The target is the immunity protein Imm1 from Paenibacillus.

Target sequence: MIKSISIDAWNGATFKEEIVVNPTWTDTLSILRKLDGDKFTLVFFEVSDTDSALVGGGPEYFIVSITIDDSIYTLMNDKQGNSEIPLVAGGQLGNYCDNICIELIPMLEVIRYFYETGKLLELHKWKQE

Starting nanobody, numbered sequentially along its chain: EVQLVESGGRLVRTGGSLRLSCAASGFTSNIQVMGWFRQAPGKEREVVAAINIAIDQTTHASFVKGRFTISRDNAKNTVYLQMNSLKPEDTAVYYCAAAFSPYADEPEDYDYWGQGTQVTVSS

A model of the two together, with the target as the first chain:
Amino acid sequence: MIKSISIDAWNGATFKEEIVVNPTWTDTLSILRKLDGDKFTLVFFEVSDTDSALVGGGPEYFIVSITIDDSIYTLMNDKQGNSEIPLVAGGQLGNYCDNICIELIPMLEVIRYFYETGKLLELHKWKQE
Amino acid sequence: EVQLVESGGRLVRTGGSLRLSCAASGFTSNIQVMGWFRQAPGKEREVVAAINIAIDQTTHASFVKGRFTISRDNAKNTVYLQMNSLKPEDTAVYYCAAAFSPYADEPEDYDYWGQGTQVTVSS
Repeated sequence: MIKSISIDAWNGATFKEEIVVNPTWTDTLSILRKLDGDKFTLVFFEVSDTDSALVGGGPEYFIVSITIDDSIYTLMNDKQGNSEIPLVAGGQLGNYCDNICIELIPMLEVIRYFYETGKLLELHKWKQE
Repeated sequence: EVQLVESGGRLVRTGGSLRLSCAASGFTSNIQVMGWFRQAPGKEREVVAAINIAIDQTTHASFVKGRFTISRDNAKNTVYLQMNSLKPEDTAVYYCAAAFSPYADEPEDYDYWGQGTQVTVSS
């Protein structure tokens, strides 16, 4: 299902892309747990011409975006969206609404389901962009 | 196939403002980054600003330092470049570009290019 997974590895102002082709779930979990908002800030899942996923941030909060059939879906939590959390994704500091800043366990749940099925875990809330 | 169409370039006076638009059409689902580049006569093409589509993360070149802002309209697959406090040095053809890699940084990382729109800043 997943063709490749990649992660940025920063050293100052430059980075290297680390890639795993045809990743196992063990590979995927190991890579996702590297996200620390400093050296490692963005994971990219390449699936097909129409399907992909991004997980940015860390170590406590993540942005989760899944694209299926050309439609982008952002994982939401139950917060009001009244404040912002600073997160580093792709080596860039941004301010993100708290209602899309996802904790580790929910992030792993939805990414595992996507890895296994290619689908959104419907128990969680998603915003179609 | 992705097509990018820029608009909004024109002649403006020093200190003026201008907003460029770039509409993306075709099969846009795999686009991870959109960016604005510029090229003055006899100069190399250089990045002005970029935005990650999925997470709205933006970057801006240091030479625009708060004068230019990239943004996106979620509903229209359109990115904008708001250009304030324009200087004669900003005179260039401005290009919209799109990339499949979320790590796109340099011109060679971009997969699709618009035809460009001329911005001229008079003294």

All structures and outcomes described here are computed predictions, plausible but untested by experiment.

The first variant changes Q to S at position 57, in the binder's CDR2 loop. The glutamine hydrogen-bonds to the target's Y96 and to the backbone of its Q92 and L93, while resting against Q92. The variant ranks far worse than the starting design and is set aside. It cannot be placed on the target with confidence, probably because serine is too short to reach those hydrogen-bond partners.

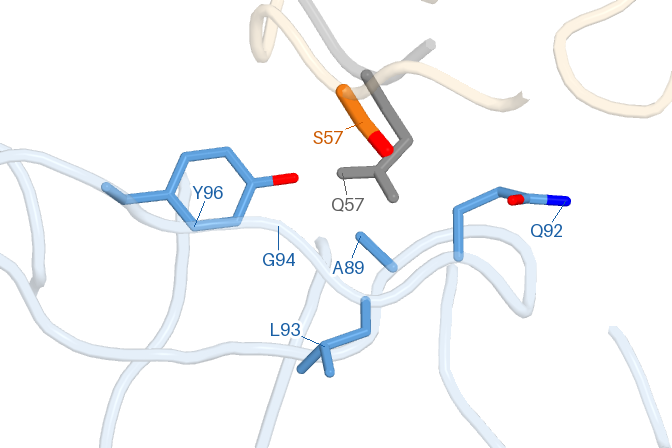
Q to S at position 57 near target A89, Q92, L93, G94 and Y96, with the old side chain gray, the new one orange and the target's residues blue. These views use one predicted model apiece and draw its polar contacts as dashes; some don't hold up in repeat predictions, and the text doesn't count them.

In CDR1, N to R at position 30 replaces an asparagine that lies against target D49 and hydrogen-bonds to its backbone. This mutation is predicted to improve binding, and the variant becomes the best design so far. The arginine stays against D49 and forms salt bridges with both it and target E46, so a long, positive side chain appears to suit this acidic patch. Elsewhere, binder F27, A54 and I55 gain contacts with target D49, S65 and L54 respectively, while binder Q57 stops packing against target Q92.

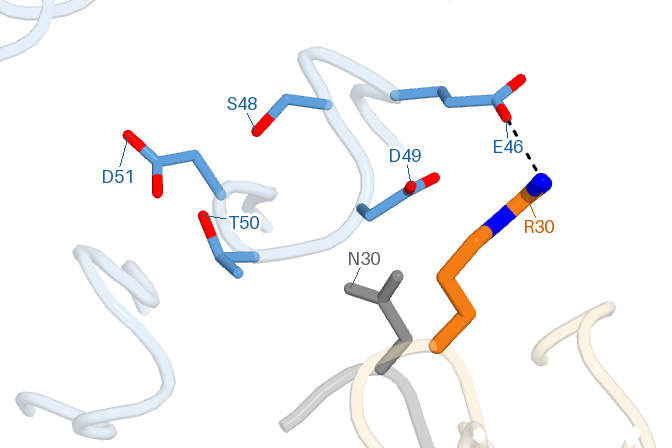
N to R at position 30, with target E46, S48, D49, T50 and D51.

Next comes Y to I at position 103, in CDR3. The tyrosine nestles among target S6, I7, D8, F15, E17, L42 and F44, hydrogen-bonding to S6 and to nearby backbone. The result ranks far worse, and the tyrosine stays. No reliable binding arrangement emerges. Isoleucine is hydrophobic, but its short, branched shape is probably a poor substitute for a flat ring.

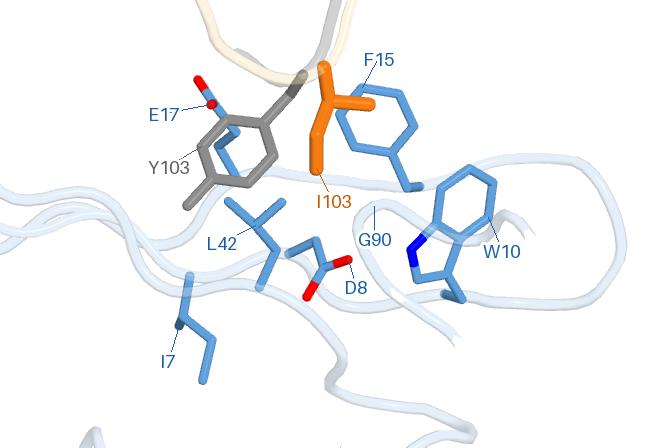
Y to I at position 103, with target residues including D8, F15, E17 and L42.

One variant pairs S to K at position 29 with P to M at position 102. The CDR1 serine hydrogen-bonds to target D70, and the CDR3 proline sits against target F44 and L54. Together the mutations are predicted to impair binding severely, so neither is kept. The binder's placement becomes uncertain. Either longer side chain might crowd the interface, but their effects cannot be separated.

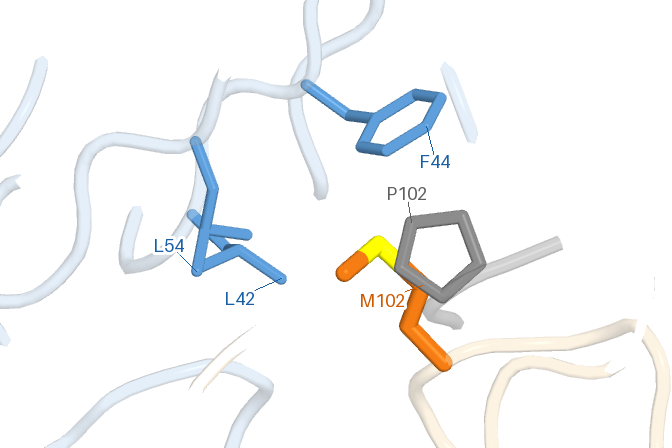
P to M at position 102, beside target L42, F44 and L54.

Back in CDR2, N to L at position 52 alters a residue that only grazes target L42 and L54. This variant ranks better and takes over as the best design so far. The new leucine packs against target L54, and binder P102 now reaches target L42, although binder I55 loses its contact with L54. The likely benefit is that a nonpolar side chain matches these leucines better than an amide, which needs hydrogen-bond partners when shielded from water.

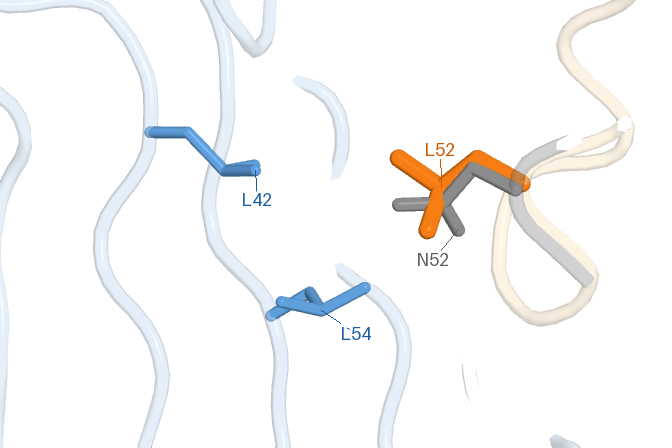
N to L at position 52, beside target L42 and L54.

With R30 and L52 in the binder, P to I at position 102 replaces the proline that touches target L42, F44 and L54. Predicted binding is greatly impaired, and proline is retained. There is no dependable complex to inspect. Since isoleucine is also nonpolar, the proline's compact shape or its restraint on the loop backbone may be what matters.

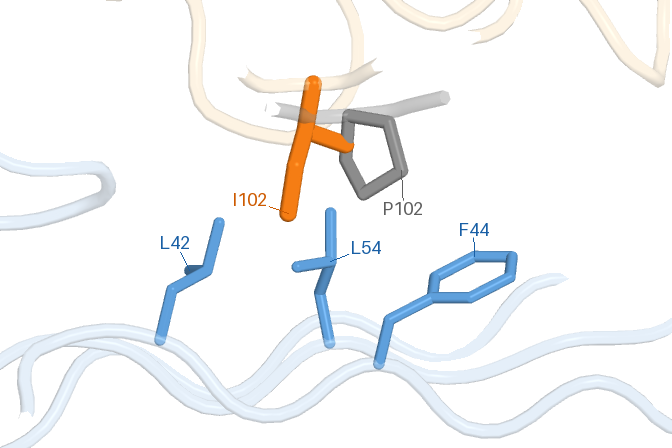
P to I at position 102, with target L42, F44 and L54.

The next variant combines S to D at position 29 with Y to D at position 103. The serine hydrogen-bonds to target D70, while the tyrosine fills the site around target F15, L42 and F44. The pair ranks far worse and is dropped. No convincing bound structure results. Plausibly, one aspartate repels D70 while the other puts a charge where a ring used to pack, though the share of each is unknown.

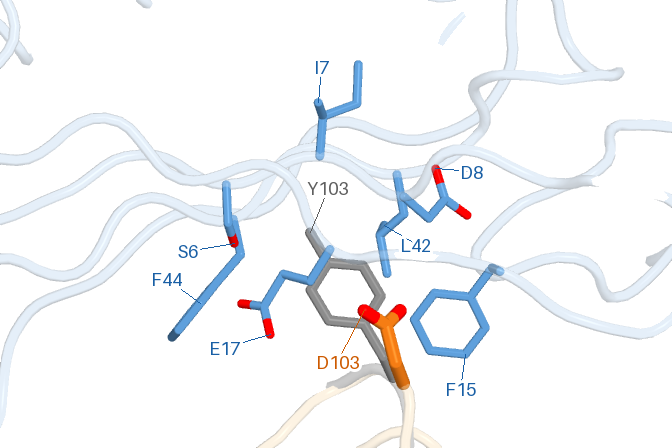
Y to D at position 103, laid onto the earlier design's pose, with target residues including D8, F15, E17 and F44.

In CDR1, Q to L at position 32 changes a residue that leans on target F44. The mutation is predicted to impair binding sharply and is not kept. Leucine still touches F44, but binder A54, Q57 and P102 lose contacts with target L54, A89 and L42 respectively. The local contact does not explain the outcome, although these wider losses suggest that the binder sits differently.

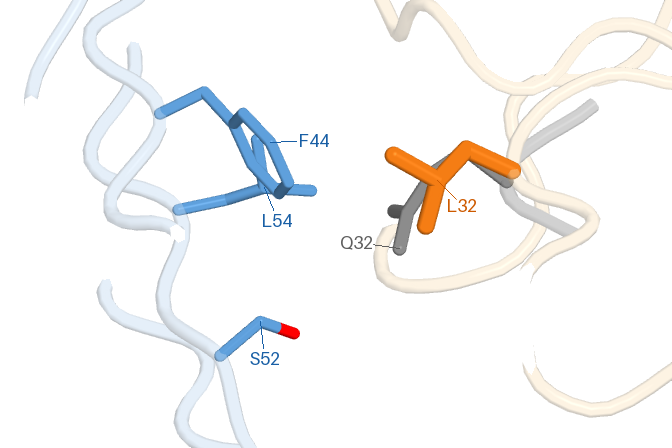
Q to L at position 32, with target F44, S52 and L54.

T to L at position 59 comes together with P to L at position 102. The CDR2 threonine rests on target Q92, and the proline on target L42, F44 and L54. Ranking far worse, this variant leaves the best design so far unchanged. Its position on the target is unresolved. Losing the proline could be enough, as it is with isoleucine, but the binder's L59 may also contribute.

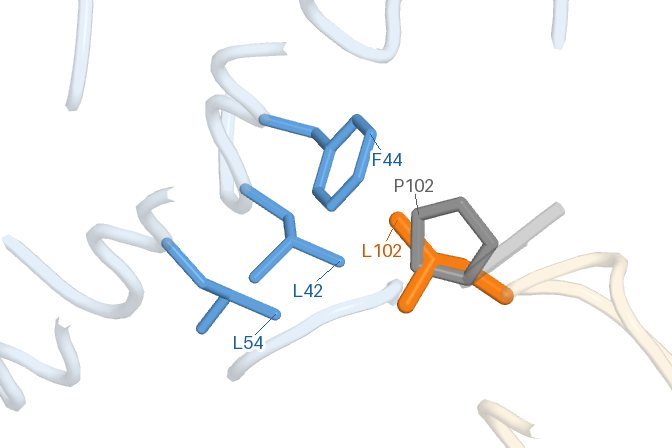
P to L at position 102, near target L42, F44 and L54.

Another pairing is I to Y at position 53 with Y to D at position 103. The CDR2 isoleucine just brushes target I72, whereas the original tyrosine lies broadly across the target's strands, including F15 and F44. A large impairment of binding is predicted, and both mutations are discarded. The model finds no trustworthy placement. Removing the ring at 103 is a likely cause, which leaves the effect at 53 unknown.

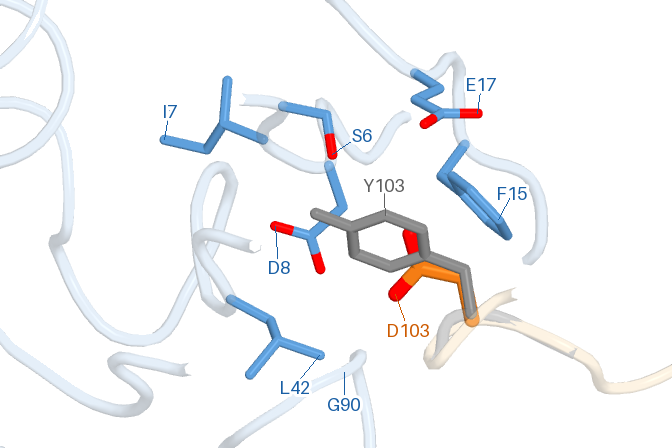
Y to D at position 103, overlaid on the earlier design's pose, with target residues including S6, F15, L42 and G90.

S to H at position 29 is then tried with Q to K at position 57. Beforehand, the serine hydrogen-bonds to target D70, and the glutamine to target Y96 and the backbone of A89 and Q92. The variant ranks worse and is not carried forward. Histidine keeps the D70 bond and packs against target T50 and D70. Lysine still touches Q92 but trades the glutamine's hydrogen bonds for bonding to the backbone of target L93, and binder P102 loses touch with target L42. The missing amide, which can both donate and accept hydrogen bonds, may be responsible, though neither mutation is tested alone.

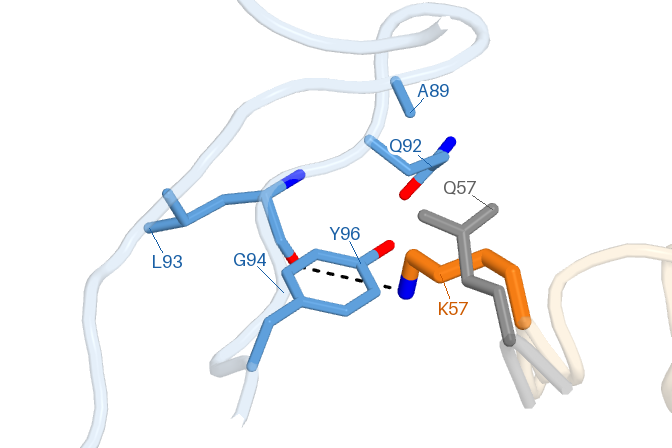
Q to K at position 57, with target A89, Q92, L93, G94 and Y96.

The following variant carries F to A at position 27 and D to K at position 105. The CDR1 phenylalanine touches target D49, while the CDR3 aspartate has no lasting contact with the target. Binding is predicted to improve, and both mutations join the best design so far. The alanine makes no consistent contact, but the lysine lies against target W10 and hydrogen-bonds to the backbone of target G90. Its long chain and charged tip seem well suited to an aromatic ring near a backbone carbonyl, although the gain can only be assigned to the pair.

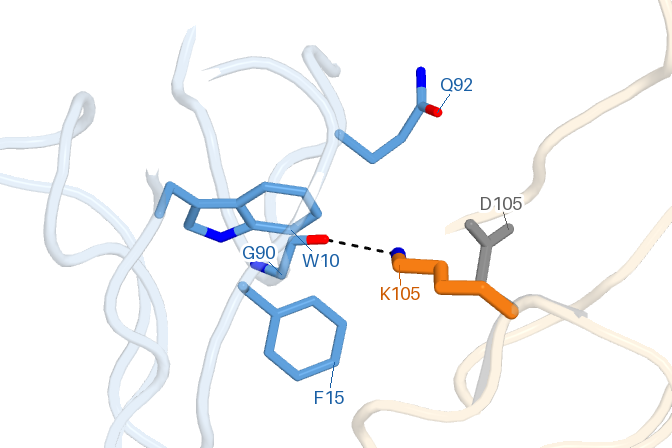
D to K at position 105, with target W10, F15, G90 and Q92.

On this new background, R to I at position 30 accompanies Y to V at position 103. The arginine forms salt bridges with target E46 and D49, and the tyrosine spans the site from target F15 to F44. This combination ranks far worse and is rejected. Isoleucine touches D49 without any salt bridge, and valine reaches only target D8, F15 and E17. Binder A54 and P102 also lose contact with target L54. Lost charge pairing and reduced packing may both play a part.

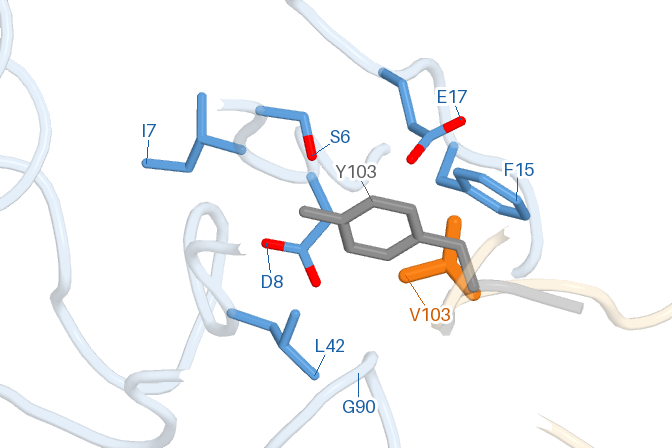
Y to V at position 103, with target residues including D8, F15, E17 and L42.

Y to N at position 103 is a single mutation of the same tyrosine, which packs across the target's strands and hydrogen-bonds to target S6 and the backbone of S6, I7 and L42. It is predicted to impair binding, so tyrosine remains. Asparagine touches target F15 and hydrogen-bonds to target E17, while binder A54 and P102 again part from target L54. The new polar contact apparently cannot make up for the ring's packing.

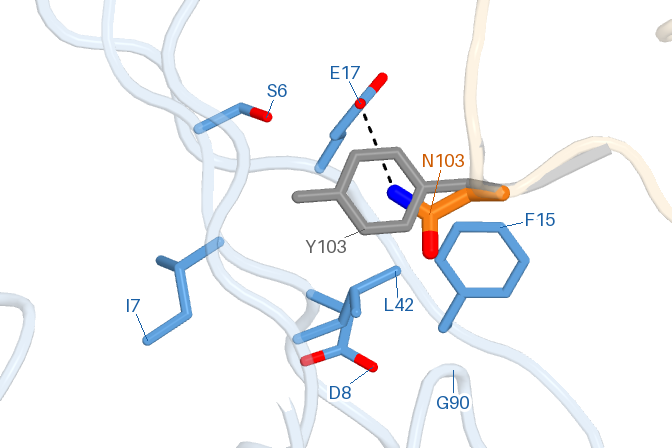
Y to N at position 103, with target residues including S6, I7, F15 and E17.

Y to F at position 103 removes just the hydroxyl from that tyrosine, which hydrogen-bonds around target S6 and packs among F15, L42 and F44. The ranking is essentially unchanged, and the best design so far keeps tyrosine. Phenylalanine packs against all the same residues without the hydrogen bonds. Read alongside isoleucine and asparagine, this suggests that the aromatic ring supplies most of the position's value.

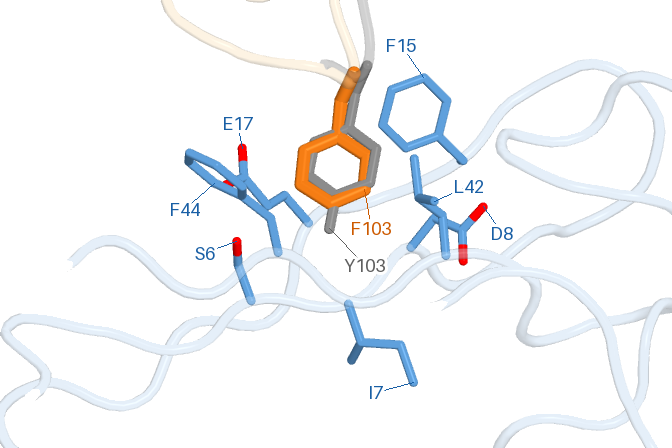
Y to F at position 103, with target S6, I7, D8, F15, E17, L42 and F44.

S to A at position 29 takes the hydroxyl from a serine that now touches target T50 as well as hydrogen-bonding to D70. Predicted binding stays about level, and the mutation is not adopted. Alanine rests against both target residues, so the hydrogen bond seems dispensable, perhaps because water can satisfy these polar groups about as well.

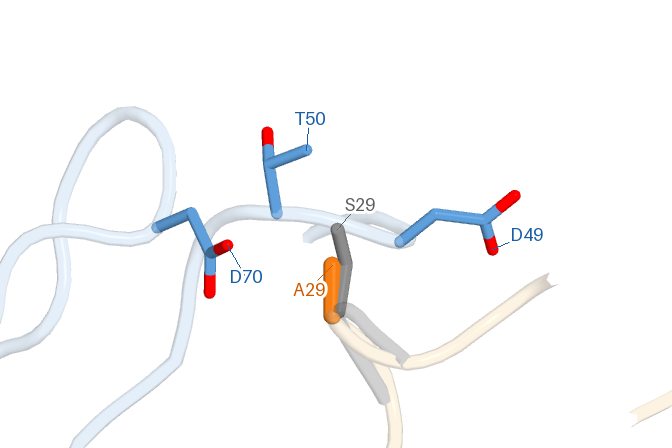
S to A at position 29, with target D49, T50 and D70.

Q to W at position 32 puts a large aromatic side chain in place of the glutamine resting on target F44. It ranks far worse, and glutamine stays. The bound arrangement cannot be modelled reliably. Bulk may contribute, but the much smaller leucine also fares badly, so the position may need glutamine's slender shape or polar tip.

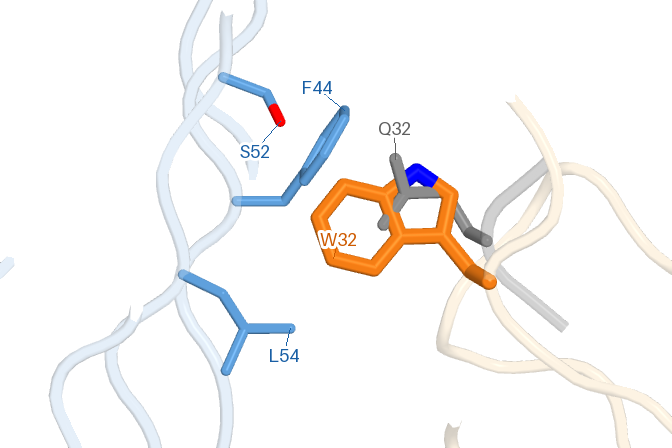
Q to W at position 32, near target F44, S52 and L54.

T to N at position 59 exchanges the threonine lying against target Q92 for another small polar residue. The variant ranks about the same, and threonine is retained. Asparagine makes the same contact, which suggests some tolerance at this position.

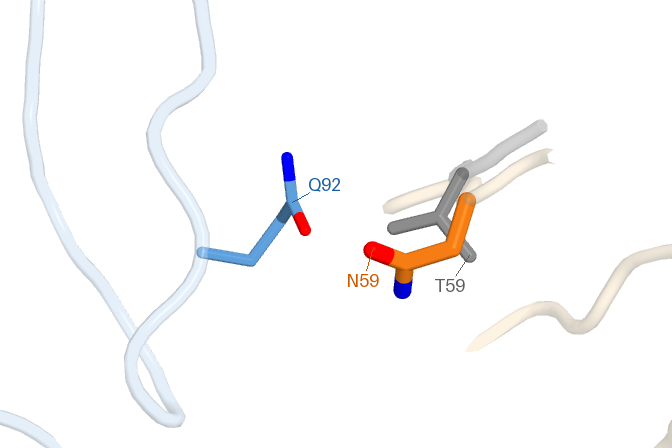
T to N at position 59, beside target Q92.

The best design overall carries F to A at position 27, N to R at position 30, N to L at position 52 and D to K at position 105. It ranks far better than the starting design, and its interface is predicted with confidence.

Final sequence: EVQLVESGGRLVRTGGSLRLSCAASGATSRIQVMGWFRQAPGKEREVVAAILIAIDQTTHASFVKGRFTISRDNAKNTVYLQMNSLKPEDTAVYYCAAAFSPYAKEPEDYDYWGQGTQVTVSS

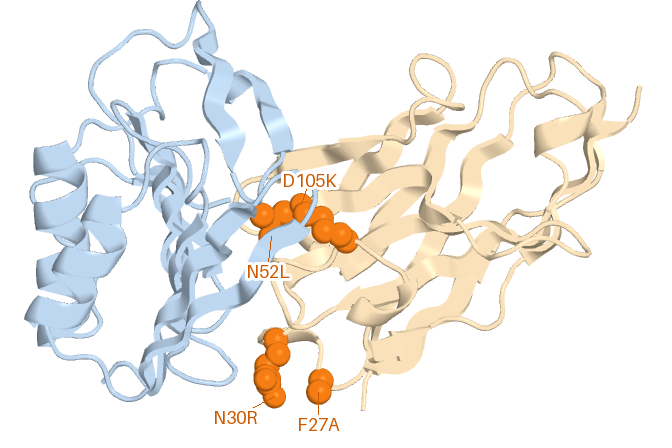
The whole final complex, with the target pale blue, the binder pale orange and the side chains that differ from the start as orange spheres.

Against Imm1, the predictions favor a binder whose CDR3 fits closely onto the target's strands. Binder position 103 needs an aromatic ring, either tyrosine or phenylalanine, in the site lined by target F15, L42 and F44, and position 102 is best left as proline against target F44 and L54. Glutamine is preferred at binder position 57, where it hydrogen-bonds to target Y96 and nearby backbone, and at position 32, for reasons the contacts leave unclear.

Around this core, the predictions favor arginine at binder position 30 facing the target's acidic E46 and D49, and leucine at 52 against target L54. Lysine at 105, beside target W10 and G90, is favored in combination with alanine at 27. Binder positions 29 and 59 tolerate the conservative changes tried, to alanine and asparagine respectively. The changes to avoid are replacing the ring at 103 with a smaller aliphatic or polar side chain, giving up the proline at 102, shortening the side chain at 57, and placing a hydrophobic residue such as leucine or tryptophan at 32.